Target, a bacterial carboxymuconolactone decarboxylase-like domain-containing protein: MSEIPKRYTQFKEDYPEVIAAYEALGNAVHSAGPLDDKTRALIKLAISTGARLEGAVHSHARKALKTGVTKEEIQQVAILALPTIGLPSMMAAFSWIDDVLKD

Starting binder, a 124-residue nanobody: QVQLQESGGGLEQAGDSLRLSCAASGLTLKGYGVGWFRQAPGKEREFVAYISPSGSNTYYTNSVKGRFTISRDNAKNTVYLQMNSLKPEDTAVYYCAREASDFPGDPEEEYAYWGQGTQVTVSS

Structure prediction before any mutation:
Amino acid sequence: MSEIPKRYTQFKEDYPEVIAAYEALGNAVHSAGPLDDKTRALIKLAISTGARLEGAVHSHARKALKTGVTKEEIQQVAILALPTIGLPSMMAAFSWIDDVLKD
Amino acid sequence: QVQLQESGGGLEQAGDSLRLSCAASGLTLKGYGVGWFRQAPGKEREFVAYISPSGSNTYYTNSVKGRFTISRDNAKNTVYLQMNSLKPEDTAVYYCAREASDFPGDPEEEYAYWGQGTQVTVSS
């Protein structure tokens, strides 16, 4: 553990039953169908991109890379969103992915 | 009760091997990445090894590459760390952790479940 807890960690301490229920939902969703690890990771990255959630894009980009997908593949996930979310939003997601690629 | 429990730690001599186990109860490891971390006295906890949900991808910190092997047995809901060619520098409390299902973004918050730790001590 390298740092003082962030807002999420404090929320988990303050509302453990809420976080437990949230994790249980995530576990159920995660196992609900036949998608493999790479496909699931890329889809979750795409959903985060469309939702414009910086933290989620960072997290799902890291998880996607751990499945063995390439830098070019996760960049293309953001690019695929362009016709739907527009250039400013796509560039934001692209920069968040770039944050993960620069480490 | 949701719990990860490490086992297999102990006192070893340099050059020996040891296998750590991380068994889960109340939650599944299948479909999730699992990491091993270690913390030596007075130092920050550091990454040791990671295994992807399918087991097809593994990653190691440089100091253990070629010596440690992470593996998983989903039928037993267990992940292992095989530690060969032990060195005094490997002395630490070893922790396993399972990735969160969905998470808001900080890297240190990407593991939702942590074990209690098992002591590994390596003497010369």

The site is mostly helical. It includes a basic group (Lys44, Arg62, Lys63, Lys66), a largely polar stretch from Tyr22 to Ser31, and the region around Tyr8. The binder approaches with all three CDR loops, chiefly CDR3. Numbering is sequential along each chain, not by an antibody scheme. All structures and outcomes come from computational prediction, and none from an assay.

The starting binder is the first working design. Round 1 changes asparagine 57 to threonine, phenylalanine 103 to isoleucine and glutamate 110 to glutamine. Predicted binding is equivalent. Thr57 shifts from target Thr67 to Lys66, and Ile103 keeps target Tyr8 while adding Tyr22. Gln110 trades a salt bridge with target Arg62 for a hydrogen bond to Ser59. Gains may offset losses, and the changes are not kept.

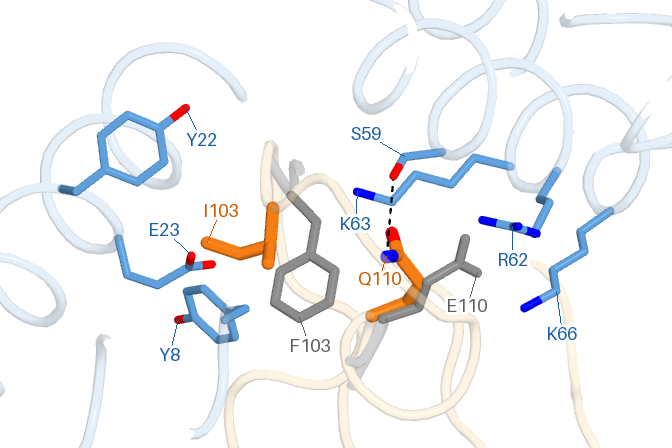
Phenylalanine 103 to isoleucine and glutamate 110 to glutamine near target Tyr8, Tyr22, Ser59 and Arg62, with old side chains gray, new ones orange and target residues blue. Throughout, dashed lines are the polar contacts of just the one model drawn; the text goes by what most predictions agree on, which may be fewer bonds.

Round 2 changes asparagine 57 to histidine, aspartate 102 to glycine and glycine 105 to leucine. Modelled binding is preserved, and the working design stands. Gly102 gives up the salt bridge to target Lys44. His57 gains a hydrogen bond to the backbone of target Thr67, and Leu105 replaces binder Phe103 against target Tyr8, which may compensate.

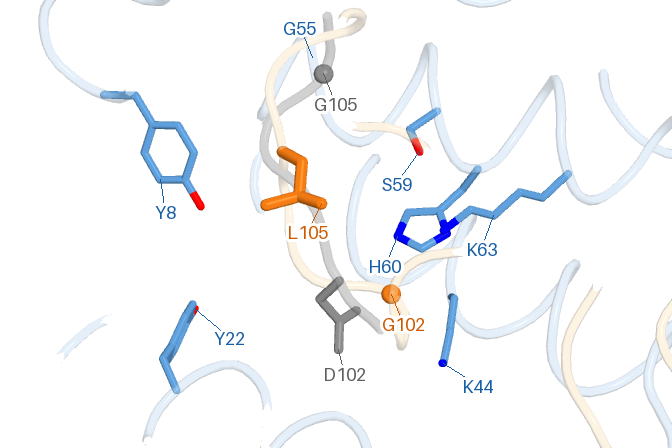
Aspartate 102 to glycine and glycine 105 to leucine, with target Tyr8 and Lys44.

In round 3, tyrosine 113 to tryptophan keeps predicted affinity at baseline. The larger ring still rests on target Glu23 and adds a hydrogen bond to it, without evident benefit. Tyrosine stays.

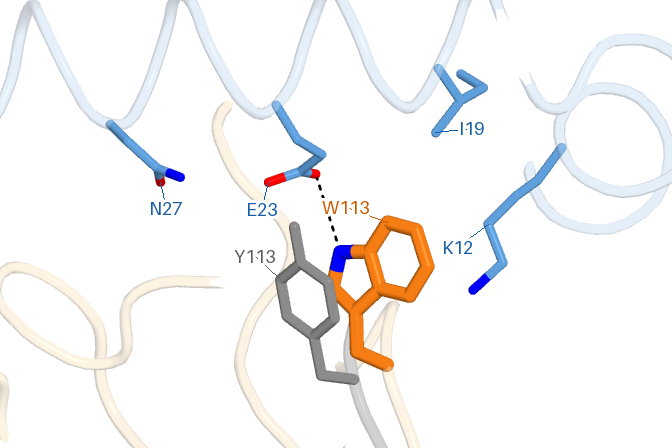
Tyrosine 113 to tryptophan, with target Glu23 and Asn27.

Round 4 tests aspartate 102 to arginine. Predicted binding is far worse, and the change is dropped. No reliable pose emerges. The aspartate pairs with target Lys44, so a long, positive side chain here probably meets repulsion and crowding.

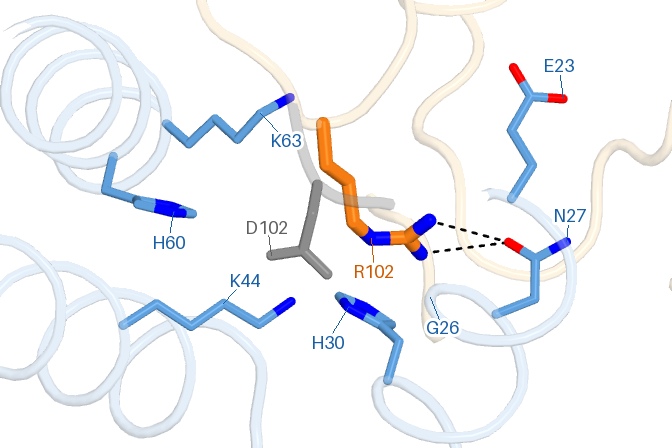
Aspartate 102 to arginine, with target Lys44, His60 and Lys63.

Round 5 combines tyrosine 59 to glycine, aspartate 102 to alanine and proline 107 to lysine. Modelled binding is greatly diminished, with no dependable pose, and the set is discarded. It removes a ring from target Lys66 and an acid from Lys44, and puts a positive charge near Arg62. Any of these could contribute.

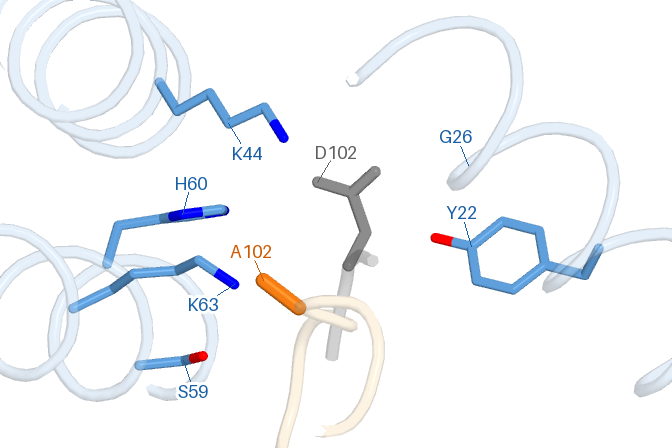
Aspartate 102 to alanine, with target Lys44 and His60.

Round 6 changes serine 101 to glutamine, aspartate 102 to proline and phenylalanine 103 to threonine. Predicted affinity falls sharply, and none is kept. The complex cannot be placed with confidence. These consecutive CDR3 residues originally engage target Glu23, Lys44 and Tyr8, and replacing all three may distort the loop.

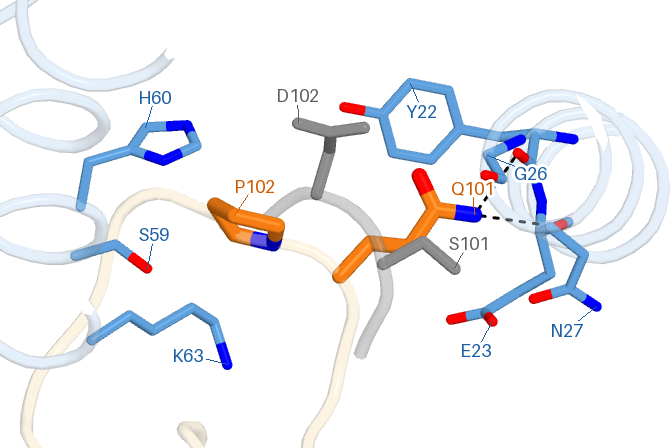
Serine 101 to glutamine and aspartate 102 to proline, with target Glu23, Gly26 and His60.

Round 7 changes glycine 31 to asparagine, serine 101 to proline and alanine 112 to histidine. Computed binding is equivalent, so the working design remains. Asn31 hydrogen-bonds to target Asn27 and His30, Pro101 lies against target Glu23, and His112 reaches target Tyr8. Lost contacts, including the hydrogen bond from binder Arg98 to target Asn27, may cancel these gains.

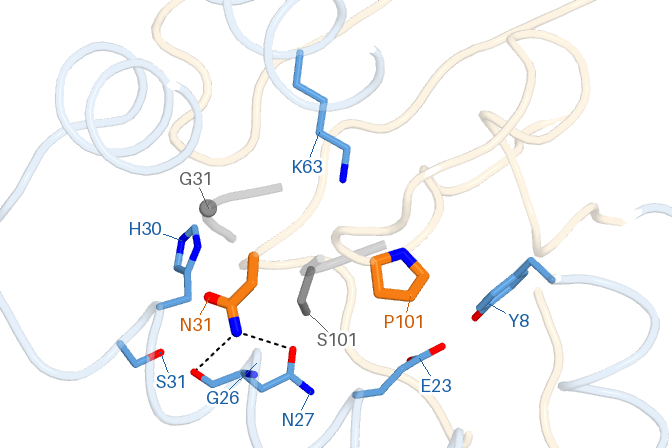
Serine 101 to proline and glycine 31 to asparagine, with target Glu23, Asn27 and His30.

In round 8, tyrosine 50 to tryptophan diminishes predicted binding and is not retained. The tyrosine sits against target Lys66, whereas the variant has no trustworthy pose. The larger ring may not fit this part of CDR2.

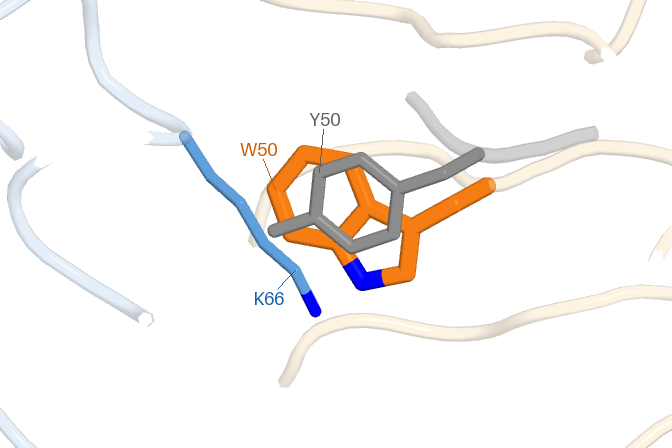
Tyrosine 50 to tryptophan, with target Lys66.

Round 9 changes arginine 98 to methionine, aspartate 106 to glutamate and tyrosine 113 to histidine. Expected affinity stays at baseline, and the set is left aside. Met98 loses the hydrogen bond to target Asn27, His113 withdraws from target Glu23, and binder position 106 remains peripheral. Binder Leu27 and Thr28 pick up target Asn27, perhaps compensating.

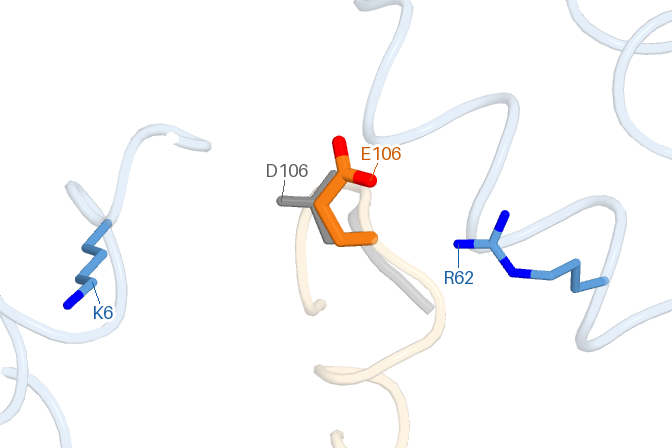
Aspartate 106 to glutamate, with target Lys6 and Arg62.

Round 10 tests glutamate 109 to isoleucine. Predicted binding is judged equivalent, and glutamate stays. Isoleucine loses target Lys6 and the hydrogen bond to Thr9 but still leans on Tyr8, suggesting that nonpolar contact can suffice here.

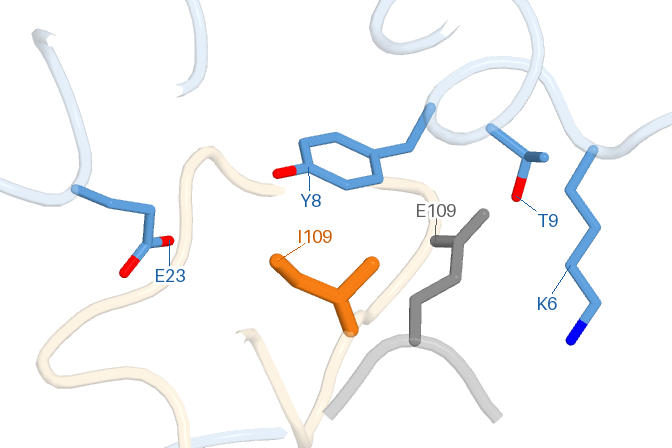
Glutamate 109 to isoleucine, with target Lys6, Tyr8 and Thr9.

In round 11, glycine 31 to tyrosine enhances predicted binding, and the variant becomes the working design. Glycine offers only backbone hydrogen bonds, to target His30 and Arg40. The tyrosine ring instead lies across target Asn27, His30 and Ser31. Covering this neutral helix surface probably outweighs the lost bonds.

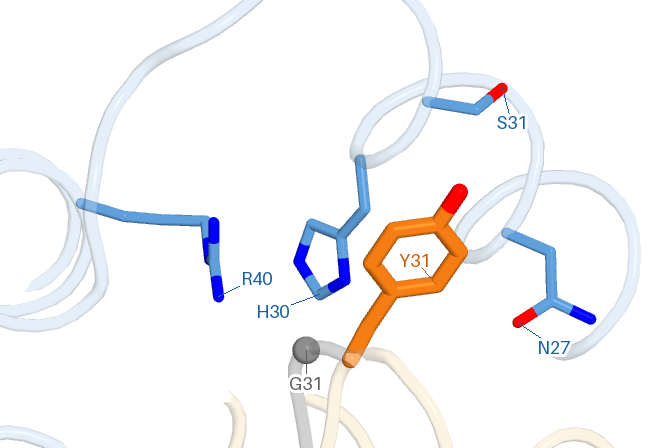
Glycine 31 to tyrosine, with target Asn27, His30, Ser31 and Arg40.

Round 12 changes aspartate 102 to glutamate, glutamate 109 to proline and tyrosine 113 to histidine. Predicted affinity drops, and the changes are discarded. Glu102 keeps the salt bridge to target Lys44, and His113 keeps target Glu23, but Pro109 loses the hydrogen bonds to target Tyr8 and Thr9. The pose shifts and binder Tyr31 leaves target Asn27, which may explain the decline.

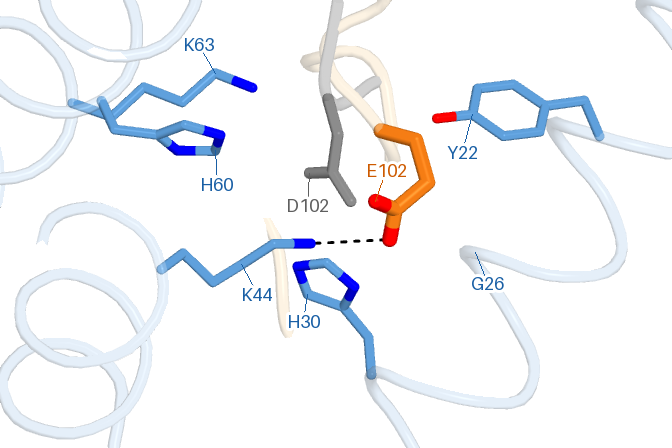
Aspartate 102 to glutamate, with target Tyr22, Gly26 and Lys44.

Round 13 tests serine 101 to proline alone. Modelled binding is equivalent, and serine stays. Proline keeps the backbone hydrogen bond to target Lys63 and nestles against Tyr8, Tyr22 and Glu23. Losses elsewhere, including the salt bridge from binder Glu110 to target Arg62, may balance this.

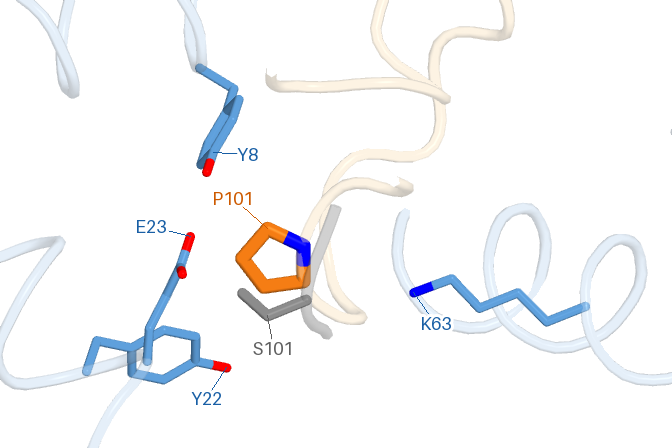
Serine 101 to proline, with target Tyr8, Tyr22, Glu23 and Lys63.

In round 14, glutamate 99 to lysine greatly diminishes predicted binding and is dropped. No credible pose results. The glutamate forms a salt bridge with target Lys66, and reversing its charge probably turns attraction into repulsion.

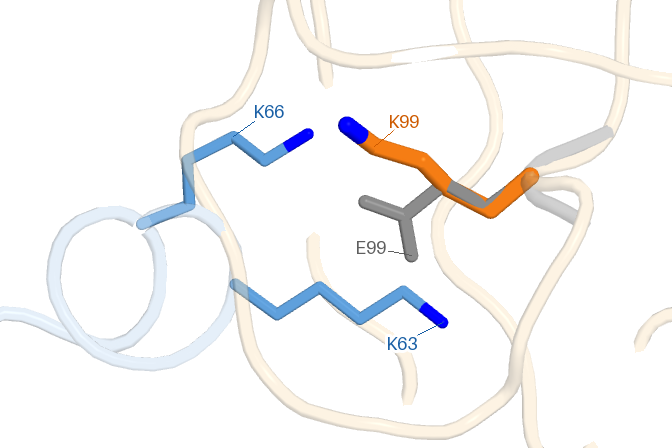
Glutamate 99 to lysine, laid onto the earlier design's pose, with target Lys63 and Lys66.

Round 15 changes tyrosine 50 to glutamate, serine 101 to proline and proline 107 to glutamate. Predicted affinity rises, and all three enter the working design. Glu50 takes over the salt bridge to target Lys66 from binder Glu99. Pro101 rests on target Tyr22, and Glu107 moves from target Arg62 to a hydrogen bond with His58. Since the proline alone is neutral, the added acids plausibly help on this basic surface, but neither is tested separately.

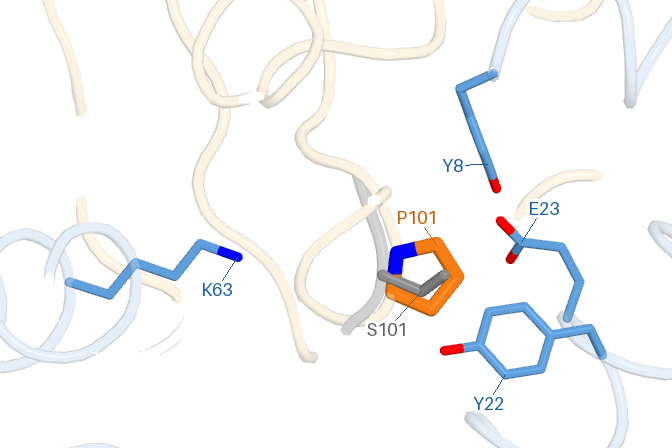
Serine 101 to proline, with target Tyr8, Tyr22, Glu23 and Lys63.

Round 16 tests tyrosine 31 to aspartate. Predicted binding is far worse, so tyrosine stays. Aspartate gains a salt bridge with target Arg40 and still touches His30, but leaves Asn27 and Ser31. The charge pair apparently cannot replace the ring's coverage.

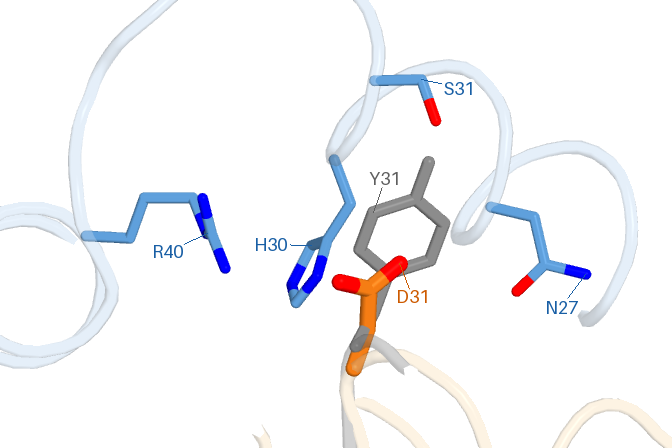
Tyrosine 31 to aspartate, with target Asn27, His30, Ser31 and Arg40.

Round 17 changes tyrosine 31 to asparagine, asparagine 57 to tyrosine and alanine 112 to histidine. Modelled binding is diminished, and none is kept. Tyr57 spreads over target Lys66 to Gly68, and His112 over target Tyr8, Thr9 and Lys12. Asn31 hydrogen-bonds to target Asn27 but misses Ser31, and binder Glu107 loses its bond to target His58. Removal of the ring at binder position 31 is a plausible cause, though not isolated here.

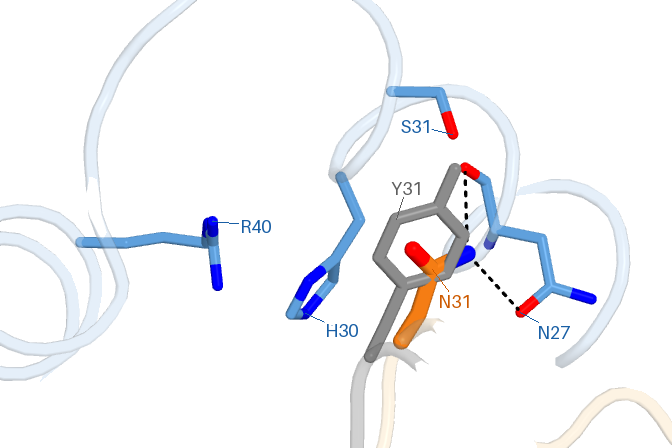
Tyrosine 31 to asparagine, with target Asn27, His30 and Ser31.

Round 18 changes proline 53 to leucine, proline 104 to glycine and glutamate 109 to aspartate. Expected affinity falls steeply, and the set is discarded. Leu53 still meets target Asp37, and Gly104 makes little contact. Asp109 abandons target Lys6 through Thr9 for salt bridges with Arg62 and Lys66, while binder Asp106 nears the like-charged target Glu54. This suggests a rearranged CDR3, possibly aided by the flexible glycine.

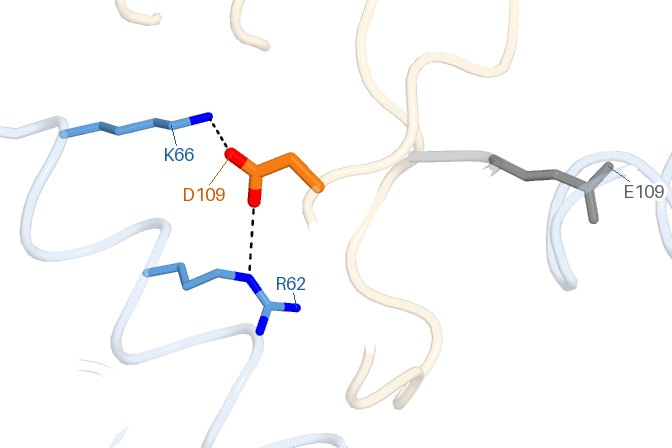
Glutamate 109 to aspartate, with the old binder laid onto the new pose, near target Arg62 and Lys66.

Round 19 changes asparagine 57 to phenylalanine, tyrosine 59 to tryptophan and tyrosine 113 to valine. Predicted binding is far worse, and the working design stands. Phe57 adds contact with target Gly68, but Trp59 loses the hydrogen bond to the backbone of target Leu65. Val113 no longer reaches target Glu23, and binder Glu107 leaves target His58. These losses may act together.

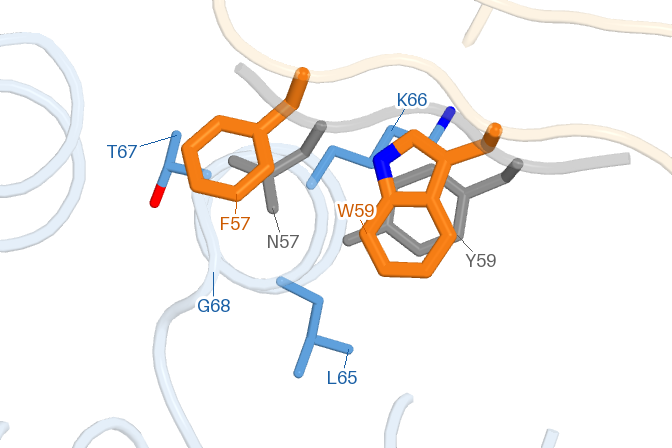
Asparagine 57 to phenylalanine and tyrosine 59 to tryptophan, with target Leu65, Lys66, Thr67 and Gly68.

The best design overall is that of round 15: QVQLQESGGGLEQAGDSLRLSCAASGLTLKYYGVGWFRQAPGKEREFVAEISPSGSNTYYTNSVKGRFTISRDNAKNTVYLQMNSLKPEDTAVYYCAREAPDFPGDEEEEYAYWGQGTQVTVSS

It carries glycine 31 to tyrosine, tyrosine 50 to glutamate, serine 101 to proline and proline 107 to glutamate. Its predicted binding is far better than that of the starting binder, and its modelled interface is moderately confident.

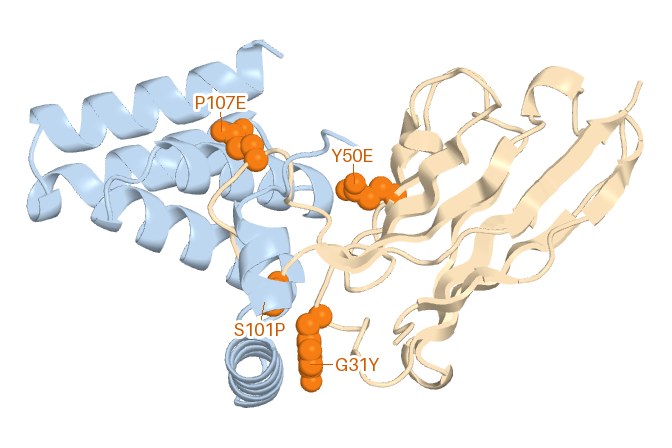
The final complex, with the target pale blue, the binder pale orange and side chains that differ from the start as orange spheres.

For this target, the predictions favor a broad aromatic side chain at binder position 31, covering target Asn27, His30 and Ser31. They also favor acids facing the basic surface: binder Glu50 at target Lys66, Glu99 at Lys63, Asp102 near His60 and Glu107 at His58. Support for positions 50 and 107 comes only from a combined change.

Binder Tyr59 against target Leu65 and Lys66, Glu109 along target Lys6 to Thr9, and Tyr113 at target Glu23 complete the main contacts. On earlier designs, binder position 101 accepts serine or proline, 109 accepts isoleucine, and 113 accepts other aromatics. The predictions disfavor positive charge at binder positions 99 and 102, tryptophan at 50 and aspartate at 31. Sets of changes that remove binder Tyr59 or displace CDR3 also fare poorly, even where new contacts appear.